The target is the flagellar protein FliS from Sporosarcina.

Target sequence: MNVNRAMKIYKETHASTIPTMEYIILLLKETIKNIRFCQQAASWDEVQATLSKTQDLLFELMASADRSTEEGERLFTFYVYLNQLIVDVQIQKSTDRLTAVEVFAEQLIEAWEEAQQRTRQRNFTSNMV

Starting binder sequence: SVVEMMYEILLEVAKKKGKGSKEFLAALEALEDFASENKKENPSEAERIEEAAEEFRRELKKL

Folding the sequences together gives this model.
């Protein structure tokens, strides 16, 4: 099952309201913004401070996952993994692994935006009664 | 499993960015490290993880 299909199923069963999806997308977009800042930052102090803020965003994403479902548990585990990559960056004092975080987060945003678009189309059709 | 989902993500990255791209290579390295750790922590999942890795390699060759 690909990421887009997994997100569609999760959205349709548990986190399927437009405001919830918008919040998740907002958290992921802020995560990417912070990661890109760290890749261009001039000082390690700025990187460390920004990574700490980014971990707070990931903790919020973890809290948003409905772990009573298989798909929600997969998402939770994936967010934990992204946090582990950030911890590796902090330990090694090297931003090399941040490229992987950016790549994975971009794919999640694309999947959530597609799911959001499909929900808006479904809600529009439902309201035309 | 999450490892299976991550290999699916890598195939999409390969299709979009190319197998030699900085993005693909960085994500692949991170995933392979994670897969290795996951096999150690969850031996009952090791065969499933290896099957996912083999399927990924087969699909990657087609690209």
């Amino acid at each position: 099952m690909n990421v887009n299909r997994a997100m569609k199923i999760y959205k349709e069963t548990h986190a399927s309201t437009i405001p919830t999806m918008e919040y998740i997308i907002l958290l992921l977009k802020e995560t990417i913004k912070n990661i890109r800042f760290c890749q261009q930052a001039a000082s390690w102090d700025e990187v460390q401070a920004t990574l700490s803020k980014t971990q707070d965003l990931l903790f919020e994403l973890m809290a948003s996952a409905d772990r009573s479902t298989e798909e929600g548990e997969r998402l939770f585990t994936f967010y934990v993994y992204l946090n582990q990559l950030i911890v590796d960056v902090q330990i090694q004092k090297s931003t090399d692994r941040l490229t992987a975080v950016e790549v994975f987060a971009e794919q999640l945003i694309e999947a959530w935006e597609e799911a959001q678009q499909r929900t808006r189309q479904r809600n529009f059709t439902s309201n035309m009664v | 499993s999450v490892v299976e989902m991550m290999y699916e993500i890598l195939l999409e990255v390969a299709k979009k960015k190319g197998k030699g791209s900085k993005e693909f290579l960085a994500a692949l390295e991170a995933l392979e490290d994670f897969a290795s750790e996951n096999k150690k922590e969850n031996p009952s999942e090791a065969e499933r993880i290896e099957e996912a890795a083999e399927e990924f390699r087969r699909e990657l060759k087609k690209l």

All structures and outcomes described here come from computational prediction, and none reflects a measured affinity.

## Mutant 1: D33W

Introducing D33W brings a large decline in predicted binding relative to the starting design, which is the first reference. Asp33, in helix 2 of the binder, forms a salt bridge with target Arg97. Tryptophan has no charge to offer the arginine and rests against target Gln84 instead, while binder Val2 and Val13 lose contact with target Phe78 and Gln107, respectively. The new packing appears to be a poor exchange for the charge pair.

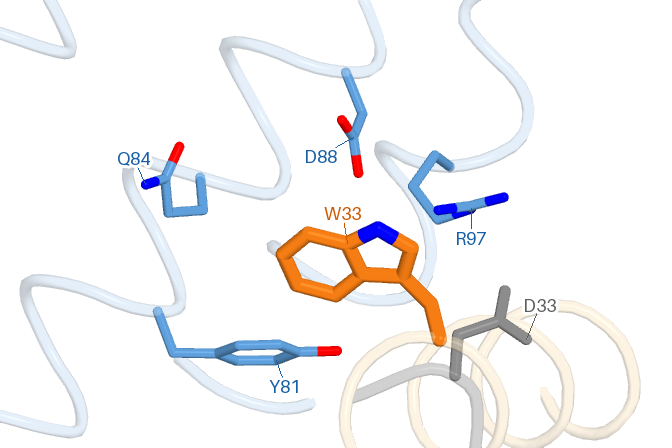
D33W near target Tyr81, Gln84, Asp88 and Arg97, with the old side chain in gray, the new one in orange and target residues in blue. Throughout, dashed lines are the polar contacts of just the one model drawn; the description keeps to bonds found in a majority of the models.

## Mutant 2: S1M

The S1M mutant's predicted affinity for the target increases. This position lies in the loop at the binder's N-terminus, where serine and methionine alike only graze target Arg74, so the contacts do not explain the gain. The mutant becomes the reference.

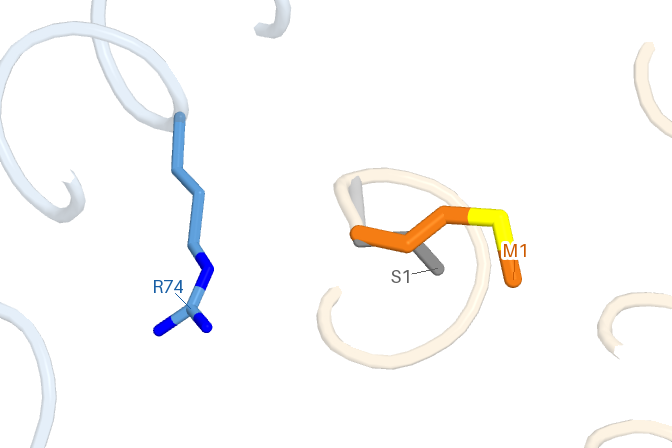
S1M beside target Arg74.

## Mutant 3: A30W

Compared with the reference, A30W is predicted to reduce affinity sharply. Binder Ala30, in helix 2, makes a backbone hydrogen bond to target Tyr81, whereas the tryptophan mutant cannot be placed on the target with confidence. A backbone contact implies a close approach, which probably leaves too little room for an indole ring.

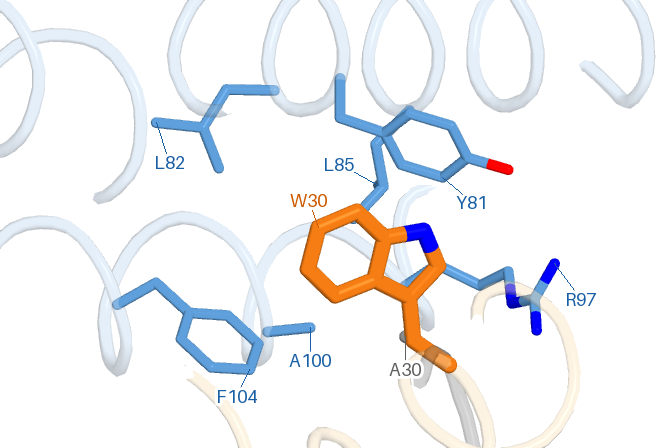
A30W among target Tyr81, Leu82, Leu85, Arg97, Ala100 and Phe104.

## Mutant 4: F34V

After F34V, modelled binding deteriorates greatly. Binder Phe34, in helix 2, packs against target Tyr81. Valine keeps that contact, and binder Met6 even gains one with target Phe104, so the contacts alone do not account for the loss. A short, β-branched side chain may cover the tyrosine less well, and it is also less favorable in a helix.

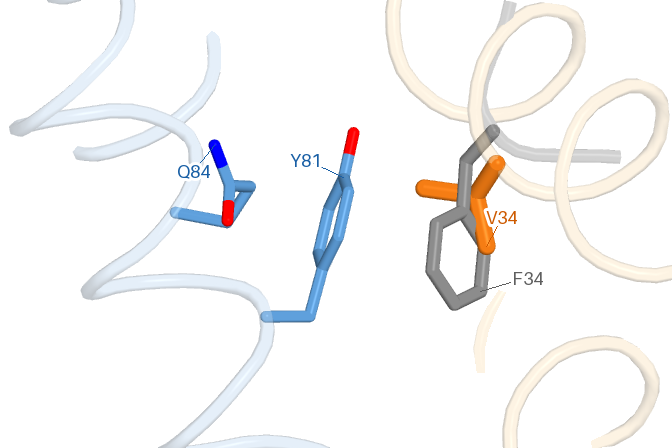
F34V beside target Tyr81 and Gln84.

## Mutant 5: K16Y

The replacement K16Y makes the binder a far weaker partner in the prediction. Lys16, in binder helix 1, forms a salt bridge with target Glu110, and with tyrosine in its place no reliable bound arrangement emerges. A neutral ring cannot reproduce the long, flexible reach of a positive charge toward the glutamate, which plausibly explains the result.

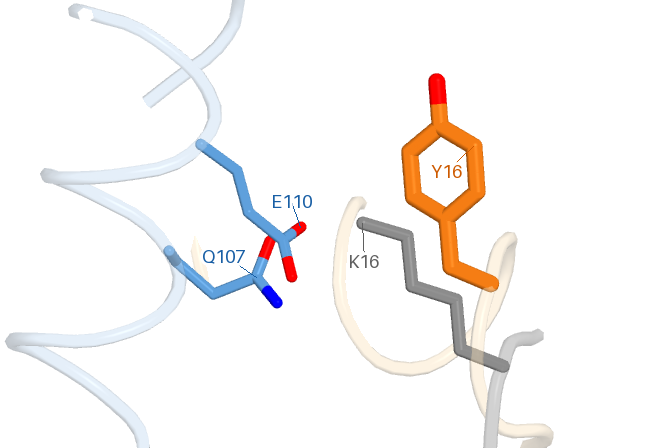
K16Y near target Gln107 and Glu110.

## Mutant 6: K16W

Turning to K16W, this replacement is predicted to harm binding severely. The salt bridge to target Glu110 disappears, and tryptophan finds no lasting contact of its own. Added packing between binder Asp33 and target Arg97 does not compensate. Both aromatic replacements therefore suggest that position 16 contributes through its charge.

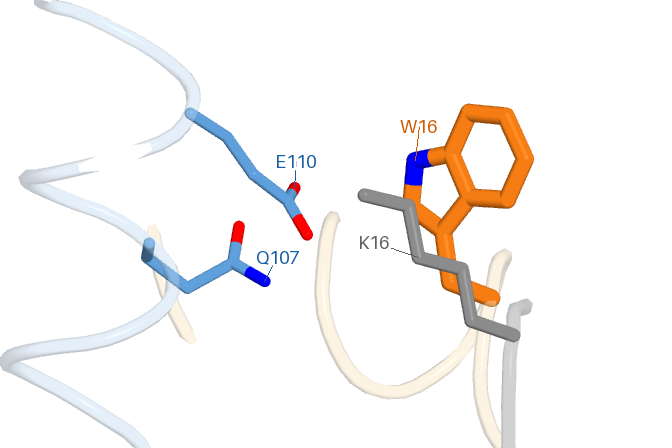
K16W near target Gln107 and Glu110.

## Mutant 7: E8G

Introducing E8G produces essentially no shift in predicted binding. Binder Glu8, in helix 1, meets target Met1 and Asn2 in the starting design but has no consistent partner in the present reference, and glycine has none either. Binder Met6 and Leu10 gain contact with target Phe104 without evident benefit. The glutamate seems dispensable in this background, although the reference keeps it.

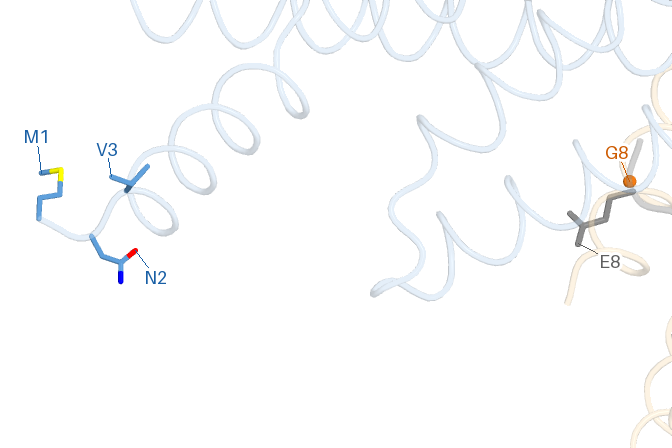
E8G near target Met1, Asn2 and Val3.

## Mutant 8: M6L

The computed affinity of the M6L mutant rises. Binder Met6, in helix 1, lies against target Phe78 and Tyr81, and leucine keeps these partners while also reaching Phe104. Elsewhere, binder Lys16 gains a hydrogen bond to target Gln107, and the backbone bond from binder Ala30 to target Tyr81 is lost. Leucine is branched and less flexible than methionine, and may fit more snugly among the aromatic rings. The new reference carries S1M and M6L.

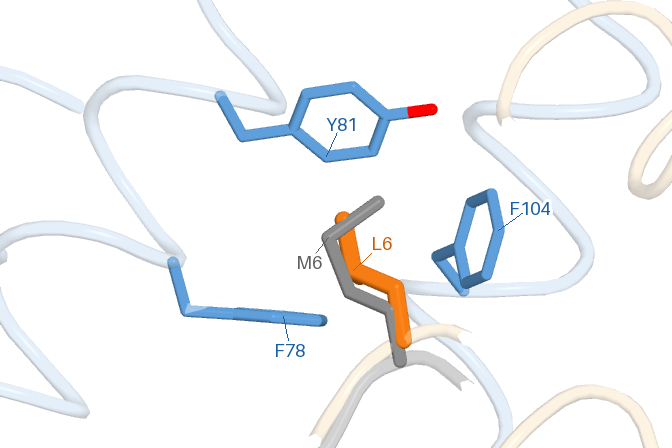
M6L against target Phe78, Tyr81 and Phe104.

## Mutant 9: N42E

Relative to the reference, N42E is predicted to preserve affinity. Position 42 lies in a binder loop, and neither asparagine nor glutamate makes a persistent contact with the target. The added negative charge presumably has nothing to act on across the interface, and Asn42 is retained.

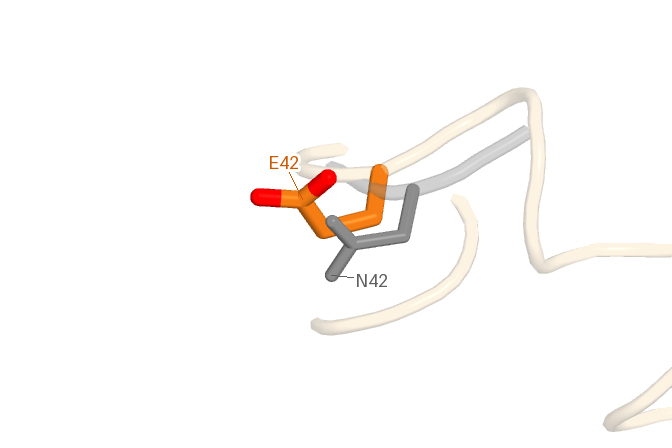
N42E, with no target residue close enough to be drawn.

## Mutant 10: L6F

Predicted binding after L6F is much poorer. Like leucine, phenylalanine touches target Phe78, Tyr81 and Phe104. The backbone hydrogen bond from binder Ala30 to target Tyr81 returns, but binder Val13 parts from target Val103, and binder Lys16 loses its hydrogen bond to target Gln107. The larger, rigid ring may shift helix 1 enough to loosen its far end. An aromatic target surface evidently need not favor an aromatic partner.

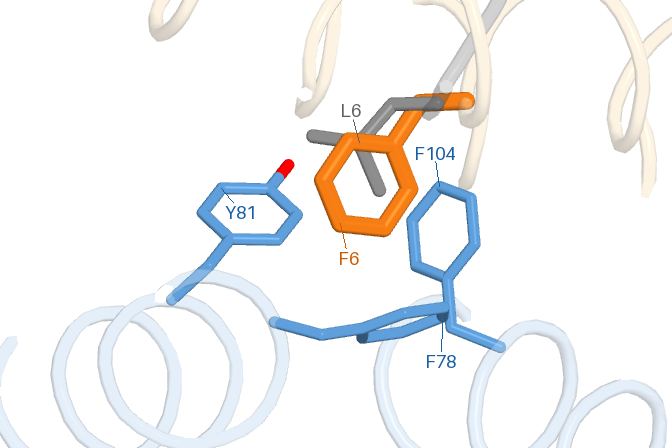
L6F against target Phe78, Tyr81 and Phe104.

## Mutant 11: L31F

With L31F, the binder is expected to hold the target far less well. Leu31, in binder helix 2, only brushes target Tyr81 and Phe104, and phenylalanine keeps just the faint contact with Tyr81. Binder Leu10 now meets target Phe104, while the hydrogen bond between binder Lys16 and target Gln107 breaks. So large an effect from so marginal a contact may be indirect, perhaps arising from altered packing between the binder's helices.

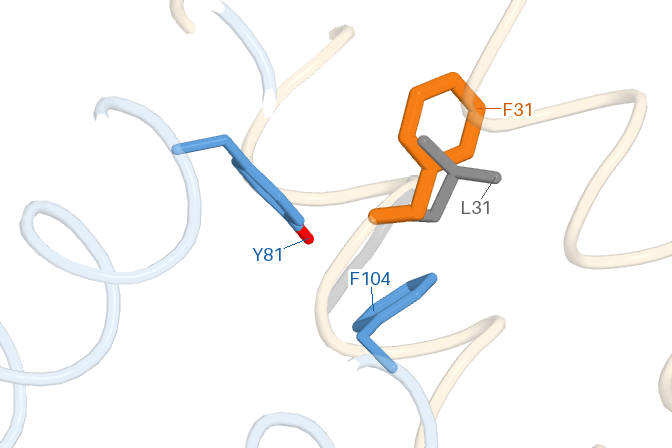
L31F near target Tyr81 and Phe104.

## Mutant 12: L31Q

As for L31Q, it is predicted to weaken binding, though less than L31F does. Glutamine likewise stays in light contact with target Tyr81 and loses the slight one with Phe104. Since a bulkier residue and a more polar one both fare worse, leucine may supply the size and hydrophobicity needed to support the binding face.

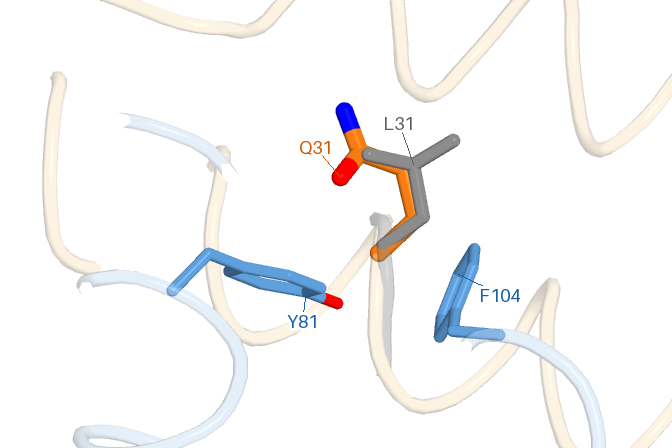
L31Q near target Tyr81 and Phe104.

## Mutant 13: A27T

Introducing A27T leads to a steep fall in computed binding. Ala27, in binder helix 2, sits against target Val103 and Phe104, and threonine additionally touches Ala100. However, binder Val13 and Lys16 both lose their contacts with target Gln107. A β-branched side chain bearing a hydroxyl group probably fits this close, nonpolar site badly and disturbs the seating of helix 1.

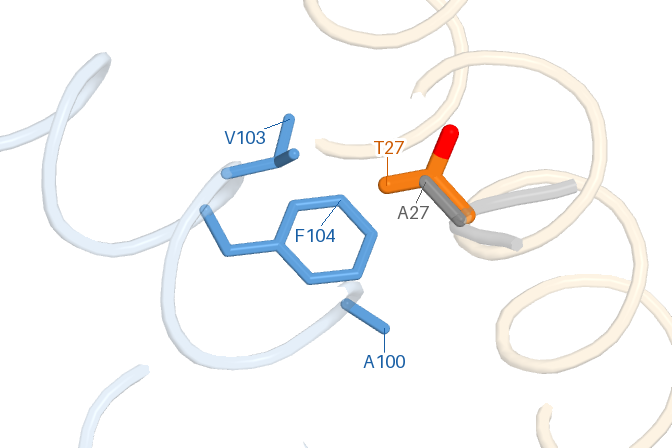
A27T against target Ala100, Val103 and Phe104.

## Mutant 14: D33Y

The D33Y mutant's predicted affinity decreases greatly. Tyrosine lies against target Arg97 but cannot form the aspartate's salt bridge, and binder Ala30 loses the contact it makes with that arginine in the reference. Together with D33W, this suggests that an aromatic ring is no substitute for the negative charge, even when it stays beside Arg97.

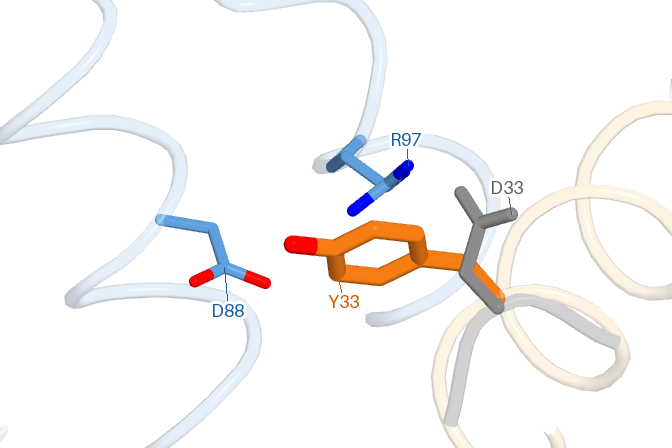
D33Y near target Asp88 and Arg97.

## Mutant 15: A30P

Compared with the reference, A30P is predicted to lower affinity. Proline keeps the alanine's contact with target Arg97 and adds one with Ala100, which binder Ala27 now also touches. Proline lacks a backbone amide hydrogen, however, and strain in helix 2 may outweigh the extra packing. Taken with A30W, the result points to a need for a small residue that suits a helix.

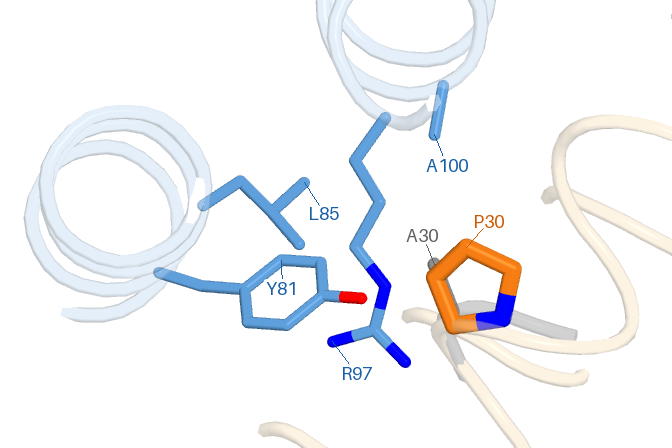
A30P among target Tyr81, Leu85, Arg97 and Ala100.

## Mutant 16: L6I

Modelled binding deteriorates after L6I. Isoleucine meets target Phe78, Tyr81 and Phe104 just as leucine does, but binder Ala27 loses contact with target Val103. The isomers differ in where they branch, so the site appears sensitive to shape as well as size. Leucine is favored over methionine, phenylalanine and isoleucine here.

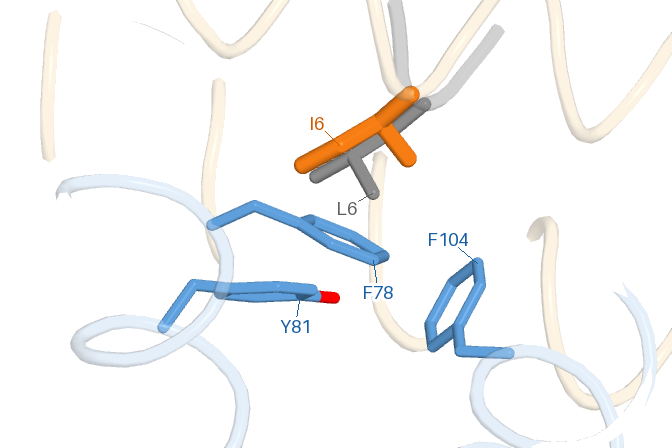
L6I against target Phe78, Tyr81 and Phe104.

## Mutant 17: F34Q

The replacement F34Q makes the binder a stronger partner in the prediction. Glutamine takes over the packing against target Tyr81. In helix 1, binder Val2, Met5 and Leu10 gain contacts with target Tyr81, Thr77 and Phe104, respectively, while in helix 2 Ala27 parts from target Val103.

Glutamine is longer than valine and more flexible than phenylalanine, so it may cover the tyrosine while letting helix 1 settle more closely. The comparison with valine is imperfect, because F34V is tested with Met6 still present. The reference now carries S1M, M6L and F34Q.

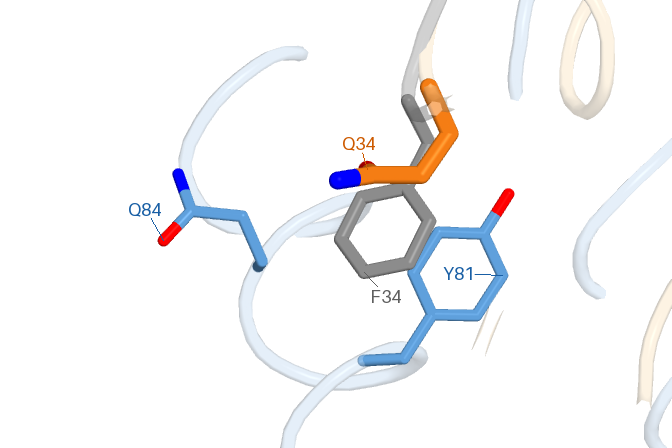
F34Q beside target Tyr81 and Gln84.

## Mutant 18: V2L

Turning to V2L, it leaves predicted binding about where it was. Near the start of binder helix 1, valine and leucine both rest on target Thr77 and Tyr81, and binder Ala30 loses a contact with target Phe104 at no apparent cost. This site seems to accept either aliphatic side chain, and Val2 remains.

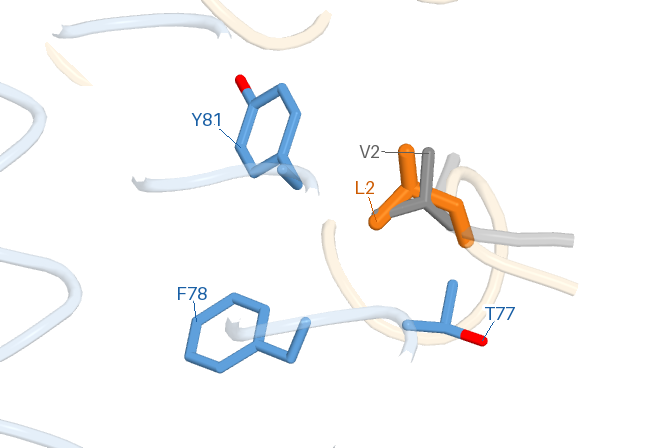
V2L beside target Thr77, Phe78 and Tyr81.

## The final design and the preferences of FliS

The best design overall combines S1M, M6L and F34Q. It is predicted to bind far better than the starting design, and its interface is modelled with confidence.

Final binder sequence: MVVEMLYEILLEVAKKKGKGSKEFLAALEALEDQASENKKENPSEAERIEEAAEEFRRELKKL

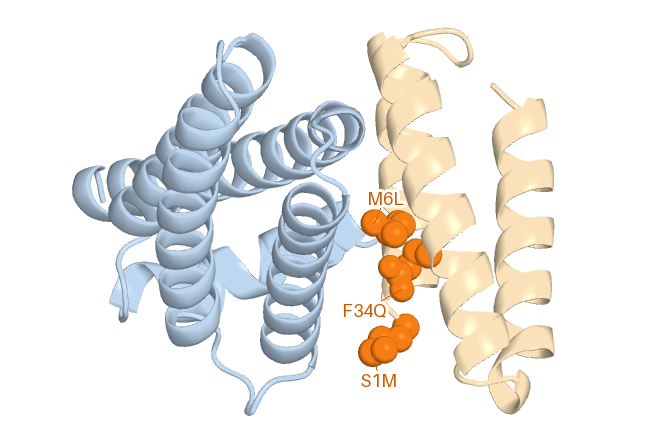
The final complex, with the target in pale blue, the binder in pale orange and the side chains that differ from the start as orange spheres.

The predictions favor aliphatic side chains on binder helix 1, laid across the helical FliS surface formed by Phe78, Tyr81, Val103 and Phe104. Binder Leu6 spans the aromatic residues, and its particular shape seems to matter. Ile9, Leu10 and Val13 continue the hydrophobic strip, while Val2 and Met5 cover target Thr77 and its neighbors. Of these supporting positions only position 2 is varied, and it also accepts leucine.

On helix 2, the predictions favor alanine at positions 27 and 30, close to target Phe104, with leucine at the barely contacting position 31 and glutamine at position 34 against target Tyr81. They also favor complementary charges flanking the hydrophobic patch, with binder Lys16 meeting target Glu110 and Gln107, and binder Asp33 meeting target Arg97. Binder Glu8 pairs with target Arg74 in the final model, although its earlier removal has little effect. Methionine is preferred to serine at position 1 for reasons that remain unclear.

On this computed evidence, the replacements to avoid are aromatic rings at positions 6, 16, 30, 31 and 33, β-branched residues at positions 6, 27 and 34, proline at position 30 and glutamine at position 31. The predictions favor a close fit with both flanking salt bridges intact over added bulk.